Designing a Minibinder for a MazG-like Protein

The helical site on this MazG-like family protein from Bacillota mixes aromatic and aliphatic side chains with charged and polar ones. A binder must cover the greasy surfaces without stripping water from polar groups and leaving them unpaired.

Target sequence: MKELNEKIIKWAKDRDLDTKGTVEGQSIKTAEEISELIKGISKENLEMIKDSIGDIYVTLVIGNMLSKNIELNGIYEEVLKWQLKFVEEIKKENNKKTIINTLARNIQDVLRDNYNNISGLKYFLGNLIGISIIYNLEFKECVESAYNEIANRKGKTIDGQFIKEEDL

Starting binder, 79 residues: MISIDELARRLVEVLRRIYAKGRGSYLFLFYPGMLLDDYQEIKRTTDPEERERLEREFIEDAEFFLEIAEDFLARAARR

The predicted pose of the binder on its target:
């Protein structure tokens, strides 16, 4: 995951997100991507779920870059190690309302904490990995797919957020 | 100041309640596991400054998790 994080950071710096992005703007973007995951779960749309998981993680990498306070790869490795011990239990989770309530809490945490609360980030990242397990997705592949999609995307950073060219 | 021994005891009790009463959300099972490992690491840490830092992190993480778990148990009891 460290290599993917480095690629995402390079992509962001090439688009001035490191100098023109803001933690506040990025936290709103993360909340937006969580809402897309909620939509994918509600509609049982696996492609939307896969895309949203990857997009959320990309926003976490950029948020971590902007906050400069958290080593995200270390958190990912620790949380992944523990979630892999519970794969069979996690796959028993079948209540969409429980999953969506968890994601609603994650939105609140992200908007409150601006990537500066390690306890909340461990919980959030563990939830994302757990959701990938529920839907039989490989978490790293979701992130790779999201990076490959954005790798050639053009746009500008305005008011602390990256705005793709088609939305300018 | 709350003791890490008391927080560790509450973590074990919350886990027992979750597993005994309704099989709460499986998504967060990893968190108490990490916390109990961290608790054991604190007990092995001899440097006073490092131990104090680890204790602060553990307290923050444990209080965060206990809030989530108690809210979950409260909602499960209403079903």
């Amino acid at each position: 995951m460290k290599e993917l994080n480095e690629k995402i950071i390079k992509w962001a710096k090439d688009r001035d997100l490191d100098t023109k992005g803001t933690v506040e703007g990025q936290s709103i973007k993360t909340a937006e991507e969580i809402s897309e995951l909620i939509k994918g779960i509600s509609k049982e749309n696996l492609e939307m779920i896969k895309d949203s998981i990857g997009d959320i993680y990309v926003t976490l990498v950029i948020g971590n870059m902007l906050s400069k306070n958290i080593e995200l790869n270390g958190i990912y490795e620790e949380v992944l190690k523990w979630q892999l011990k519970f794969v069979e239990e996690i796959k028993k989770e079948n209540n969409k309302k429980t999953i969506i309530n968890t994601l609603a809490r994650n939105i609140q945490d992200v908007l409150r904490d601006n990537y500066n609360n390690i306890s909340g980030l461990k919980y959030f990242l563990g939830n994302l990995i757990g959701i990938s397990i529920i839907y039989n997705l490989e978490f790293k592949e979701c992130v790779e797919s999201a990076y490959n999609e954005i790798a050639n995307r053009k746009g500008k950073t305005i008011d602390g957020q990256f705005i793709k060219e088609e939305d300018l | 100041m709350i003791s890490i021994d008391e927080l560790a005891r509450r973590l074990v009790e919350v886990l027992r309640r979750i597993y005994a009463k309704g099989r709460g959300s499986y998504l967060f099972l990893f968190y108490p596991g990490m916390l109990l490992d961290d608790y054991q690491e604190i007990k092995r840490t001899t440097d006073p400054e490092e131990r104090e830092r680890l204790e602060r992190e553990f307290i923050e993480d444990a209080e965060f998790f206990l809030e989530i778990a108690e809210d979950f148990l409260a909602r499960a009891a209403r079903r």

All structures and binding outcomes here come from computational prediction rather than experiment. Every mutation is made in the binder, and each variant is compared with the working design, the best so far.

1. Leucine 27 to phenylalanine, with phenylalanine 64 to lysine, is predicted to bind far worse. In the starting binder, loop residue Leu27 rests against target Gly130 and Ile134, while Phe64 on helix 3 covers target Ser119, Gly120 and Tyr123. The variant cannot be placed reliably, so crowding at the loop and burial of the lysine's charge are only possible explanations.

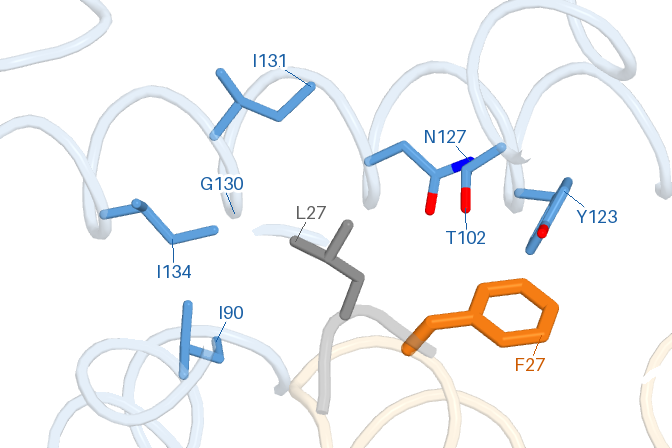
Leucine 27 to phenylalanine, overlaid near target Gly130 and Ile134, with the old side chain gray, the new orange and target residues blue. In every panel, a dashed line is a polar contact in that particular model; a bond that most other predictions lack is treated as absent in the text.

2. Predicted binding worsens with phenylalanine 30 to serine and glutamate 67 to serine. From helix 2, Phe30 contacts target Val79, Trp82, Gln83, Phe86, Lys122 and Gly126. Serine hydrogen-bonds to target Gln83 but covers less of this patch, probably a poor exchange. Position 67, on helix 3, also loses its glancing contact with target Arg105.

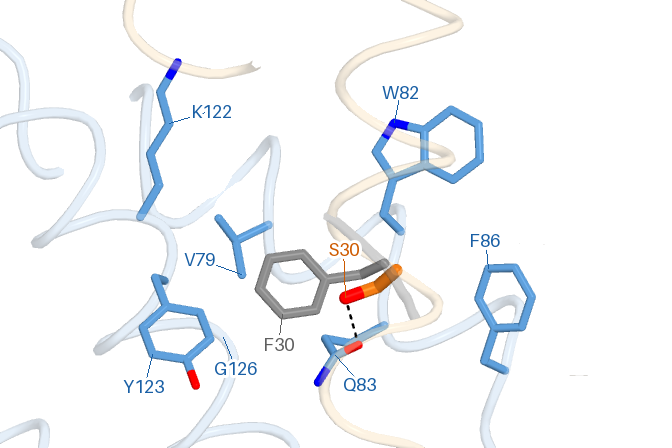
Phenylalanine 30 to serine, beside target Trp82, Gln83 and Phe86.

3. A variant carrying phenylalanine 64 to asparagine and glutamate 67 to asparagine is predicted to bind worse. Asn64 only grazes target Ser119, and Asn67 has no lasting partner. A small amide apparently cannot replace the ring against target Gly120 and Tyr123, although neither mutation is tested alone.

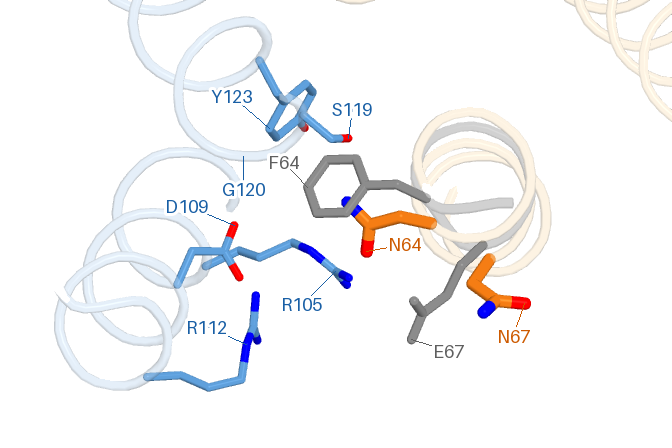
Phenylalanine 64 and glutamate 67 to asparagine, near target Arg105, Ser119 and Tyr123.

4. With tyrosine 26 to tryptophan and methionine 34 to tyrosine, predicted binding is much worse. In the loop, Tyr26 lies against target Glu89, Ile90 and Lys92; on helix 2, Met34 fits among target Glu78, Val79, Trp82 and Lys122. The larger rings may not fit, but there is no dependable structure to confirm this.

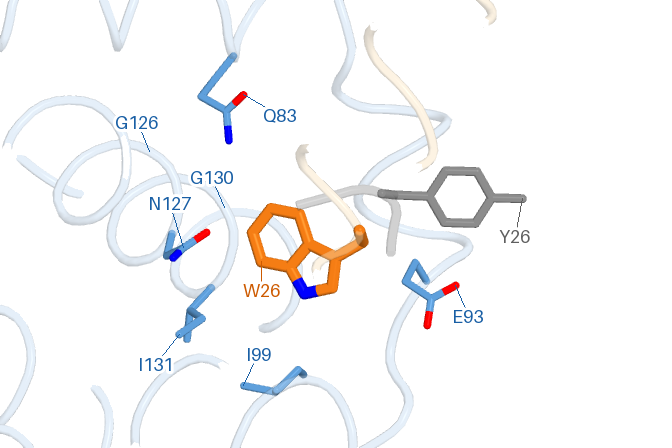
Tyrosine 26 to tryptophan, with target Gln83, Glu93 and Asn127.

5. Phenylalanine 28 to methionine, paired with methionine 34 to tyrosine, is predicted to bind far worse. The helix 2 ring that meets target Tyr123 from position 28 is gone, and the binder's placement becomes uncertain. Tyr34 is shared with the previous variant, suggesting that a rigid ring suits this spot less than flexible methionine.

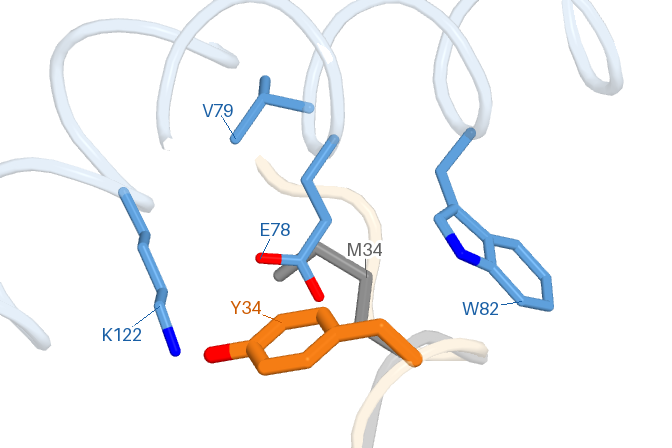
Methionine 34 to tyrosine, overlaid near target Glu78 and Trp82.

6. Glutamate 60 to serine, with glutamate 67 to aspartate, is predicted to bind better. Both helix 3 glutamates merely brush the target, whereas Ser60 hydrogen-bonds to target Ser119 and Asp67 forms a salt bridge with target Arg105. Shorter side chains may hold their polar groups more steadily, outweighing Met34's lost contact with target Val79. Both mutations enter the working design.

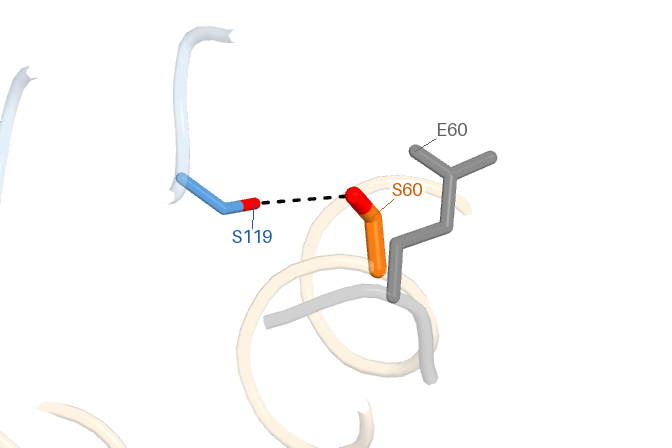
Glutamate 60 to serine, beside target Ser119.

7. Combining serine 60 to leucine with aspartate 61 to arginine makes predicted binding far worse. Ser60's hydrogen bond disappears, as does Asp61's salt bridge to target Lys122. Arg61 still bonds to target Ser119 and pairs with target Asp109, but it approaches the target's positive Arg105. The binder shifts, and Leu27 loses its backbone hydrogen bond to target Gln83. The new salt bridge seemingly cannot repay these costs.

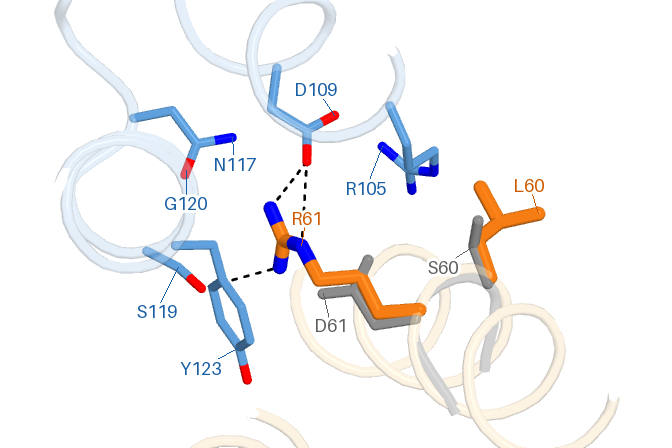
Serine 60 to leucine and aspartate 61 to arginine, overlaid near target Arg105, Asp109 and Ser119.

8. Leucine 29 to phenylalanine and methionine 34 to isoleucine give a variant predicted to bind much worse. On helix 2, Leu29 ordinarily touches target Phe86 and Glu89. The binder now sits differently: Ile34 takes those partners, abandoning target Glu78 and Trp82, and Phe29 finds no stable contact. Added bulk at 29 or branching at 34 could be responsible.

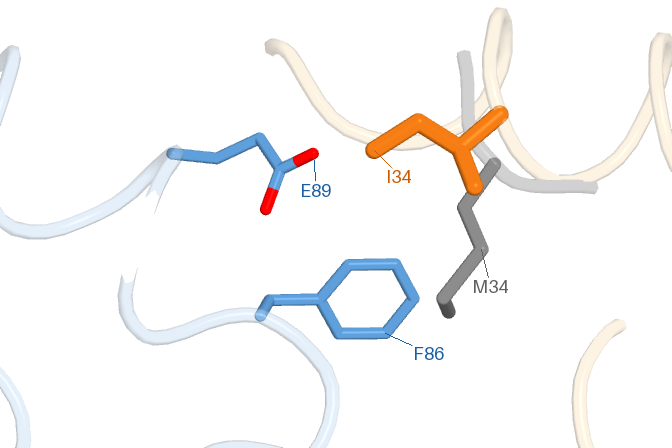
Methionine 34 to isoleucine, overlaid near target Phe86 and Glu89.

9. The prediction for tyrosine 31 to isoleucine plus methionine 34 to valine is far worse binding. Tyr31, on helix 2, lies against target Lys122 and Tyr123 and hydrogen-bonds to the backbone of target Ser119. In the rearranged complex, Ile31 meets target Trp82 and Phe86, and Val34 meets target Phe86 and Glu89. These short, branched residues may lack the reach to maintain the original arrangement.

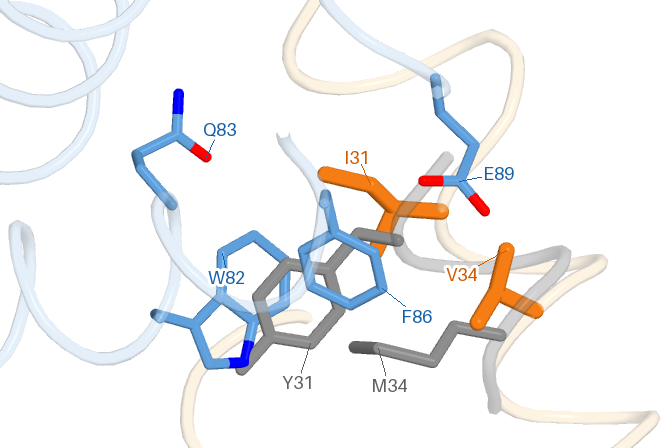
Tyrosine 31 to isoleucine and methionine 34 to valine, overlaid near target Trp82, Phe86 and Glu89.

10. Aspartate 37 to asparagine, with glutamate 57 to aspartate, is predicted to bind far worse. Asp37 on helix 2 touches target Trp82, and Glu57 on helix 3 forms a salt bridge with target Lys122. Shortening Glu57 might break that bridge, but no trustworthy complex emerges to explain so large an effect.

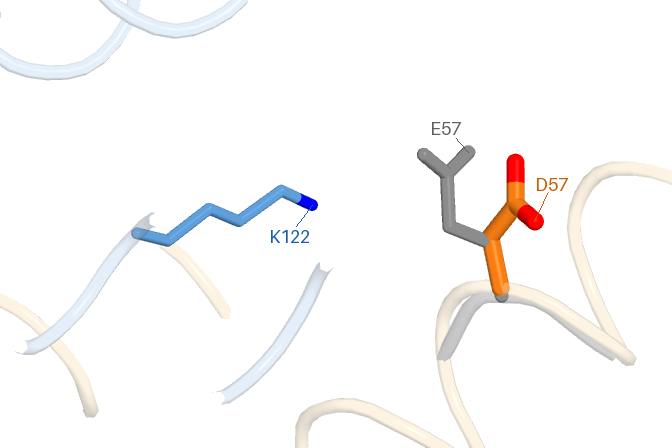
Glutamate 57 to aspartate, overlaid near target Lys122.

11. Predicted binding falls sharply with aspartate 37 to leucine and isoleucine 68 to leucine. Asp37 borders target Trp82, while Ile68 on helix 3 touches target Tyr123. Leucine seems reasonable beside either ring, yet the variant has no convincing placement. The contacts do not explain why.

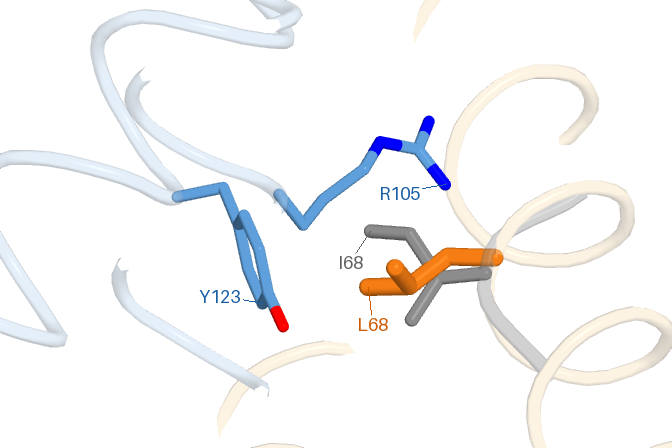
Isoleucine 68 to leucine, overlaid near target Arg105 and Tyr123.

12. With tyrosine 31 to serine and aspartate 61 to asparagine, the design is predicted to bind much worse. Target Lys122 is deprived of both a neighboring ring and a complementary charge. Either loss could matter, though the variant's geometry is too uncertain to tell.

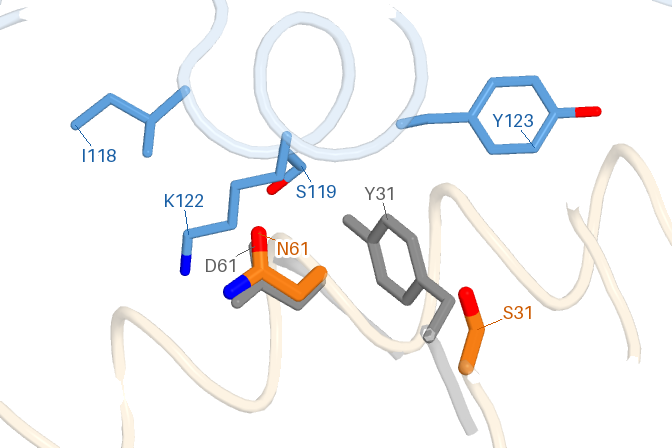
Tyrosine 31 to serine and aspartate 61 to asparagine, overlaid near target Ser119, Lys122 and Tyr123.

13. Tyrosine 26 to asparagine, alongside aspartate 67 to serine, yields far worse predicted binding. In the working design, Tyr26 lies along target Glu89, Lys92 and Glu93. Asparagine offers less surface, and serine cannot keep the salt bridge to target Arg105. Together these losses may explain why no clear binding arrangement appears.

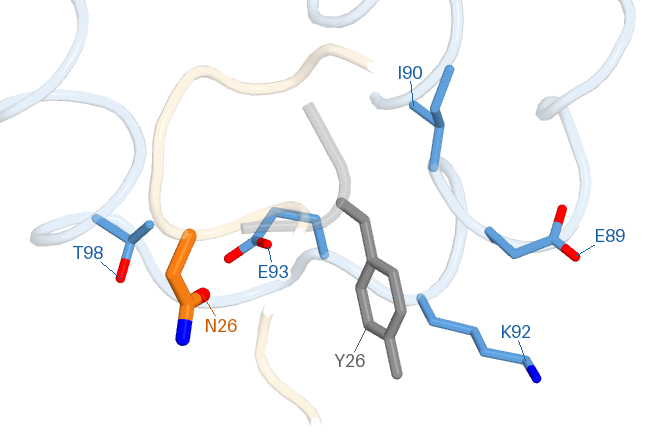
Tyrosine 26 to asparagine, overlaid near target Glu89, Lys92 and Glu93.

14. The variant with phenylalanine 30 to valine and tyrosine 31 to leucine is predicted to bind far worse. The original rings span the site from target Trp82 and Phe86 to target Lys122 and Tyr123. Smaller aliphatic groups probably underfill this space, although their placement is unreliable.

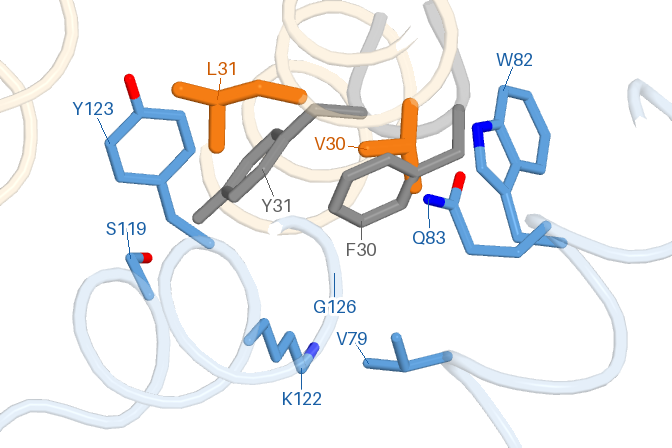
Phenylalanine 30 to valine and tyrosine 31 to leucine, near target Trp82, Lys122 and Tyr123.

15. Serine 25 to leucine and aspartate 37 to isoleucine make predicted binding much worse. Loop residue Ser25 only skims target Glu93 and Thr98, while Asp37 adjoins target Trp82. Greasy groups may be unwelcome at these positions, but without a credible complex the cause remains open.

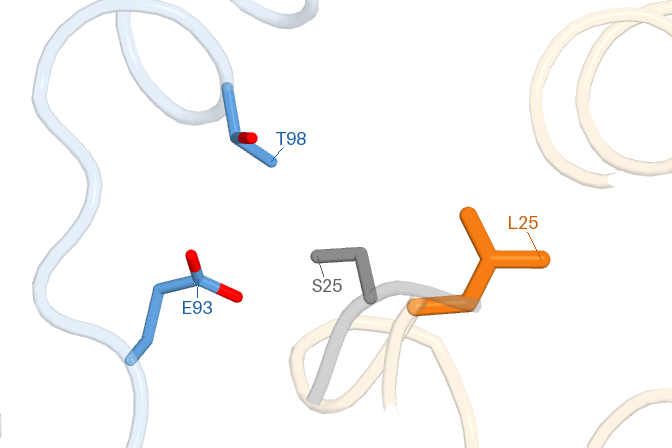
Serine 25 to leucine, beside target Glu93 and Thr98.

16. With tyrosine 31 to phenylalanine and isoleucine 68 to valine, the design is predicted to bind better. Phe31 gives up the hydrogen bond to target Ser119 but stays against target Lys122 and Tyr123. Val68 retains contact with that tyrosine, and Phe30 now reaches it too. The ring at 31 thus seems more important than its hydroxyl, though the gain cannot be assigned to either mutation. Both are kept.

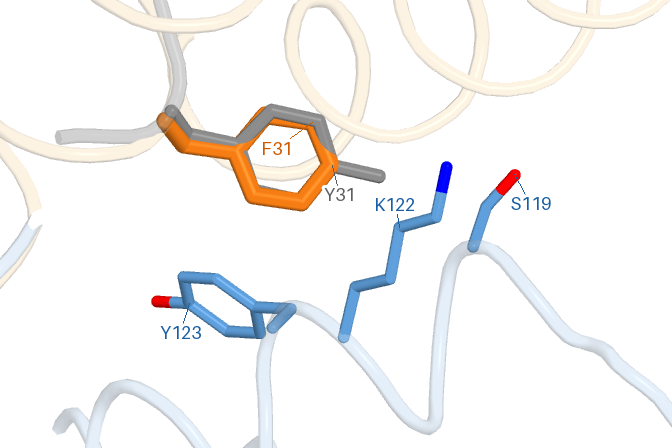
Tyrosine 31 to phenylalanine, beside target Ser119, Lys122 and Tyr123.

17. Aspartate 37 to proline, with glutamate 57 to aspartate, is predicted to bind far worse. Proline may distort helix 2 beside target Trp82, and Asp57, as in variant 10, may fall short of target Lys122. The modelled complex is too uncertain to distinguish these explanations.

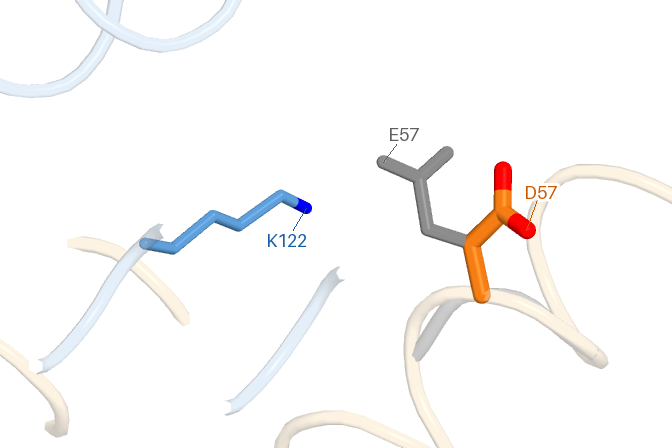
Glutamate 57 to aspartate, overlaid near target Lys122.

The best design is variant 16, which carries Phe31, Ser60, Asp67 and Val68. Its interface is modelled with confidence, and it is predicted to bind far better than the starting binder.

Final sequence: MISIDELARRLVEVLRRIYAKGRGSYLFLFFPGMLLDDYQEIKRTTDPEERERLEREFISDAEFFLDVAEDFLARAARR

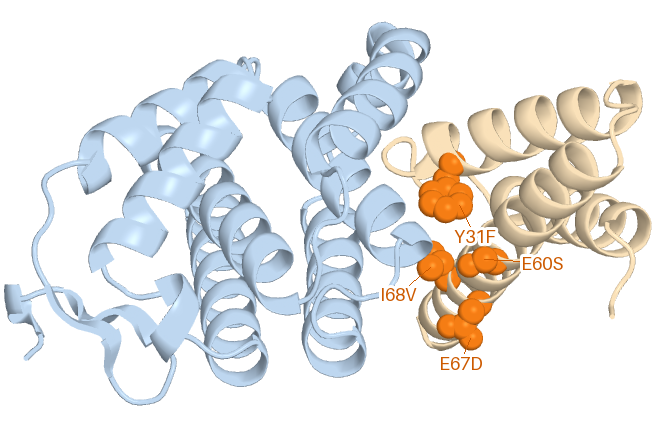
The final complex, with the target pale blue, the binder pale orange and side chains that differ from the start as orange spheres.

The predictions favor an aromatic center, with binder Phe30 against target Trp82 and Phe86, and binder Phe31 and Phe64 against target Tyr123. The binder's Tyr26, Leu27, Leu29, flexible Met34 and compact Val68 extend this packing. Around it, they favor polar groups of suitable reach: Ser60 and Asp61 for target Ser119, Glu57 and Asp61 for target Lys122, and Asp67 for target Arg105.

Because the mutations come in pairs, the cautions are provisional. The predictions argue against losing the central rings, putting aromatic or branched residues at 34, replacing Asp37, shortening Glu57, and removing or reversing the negative charge at 61.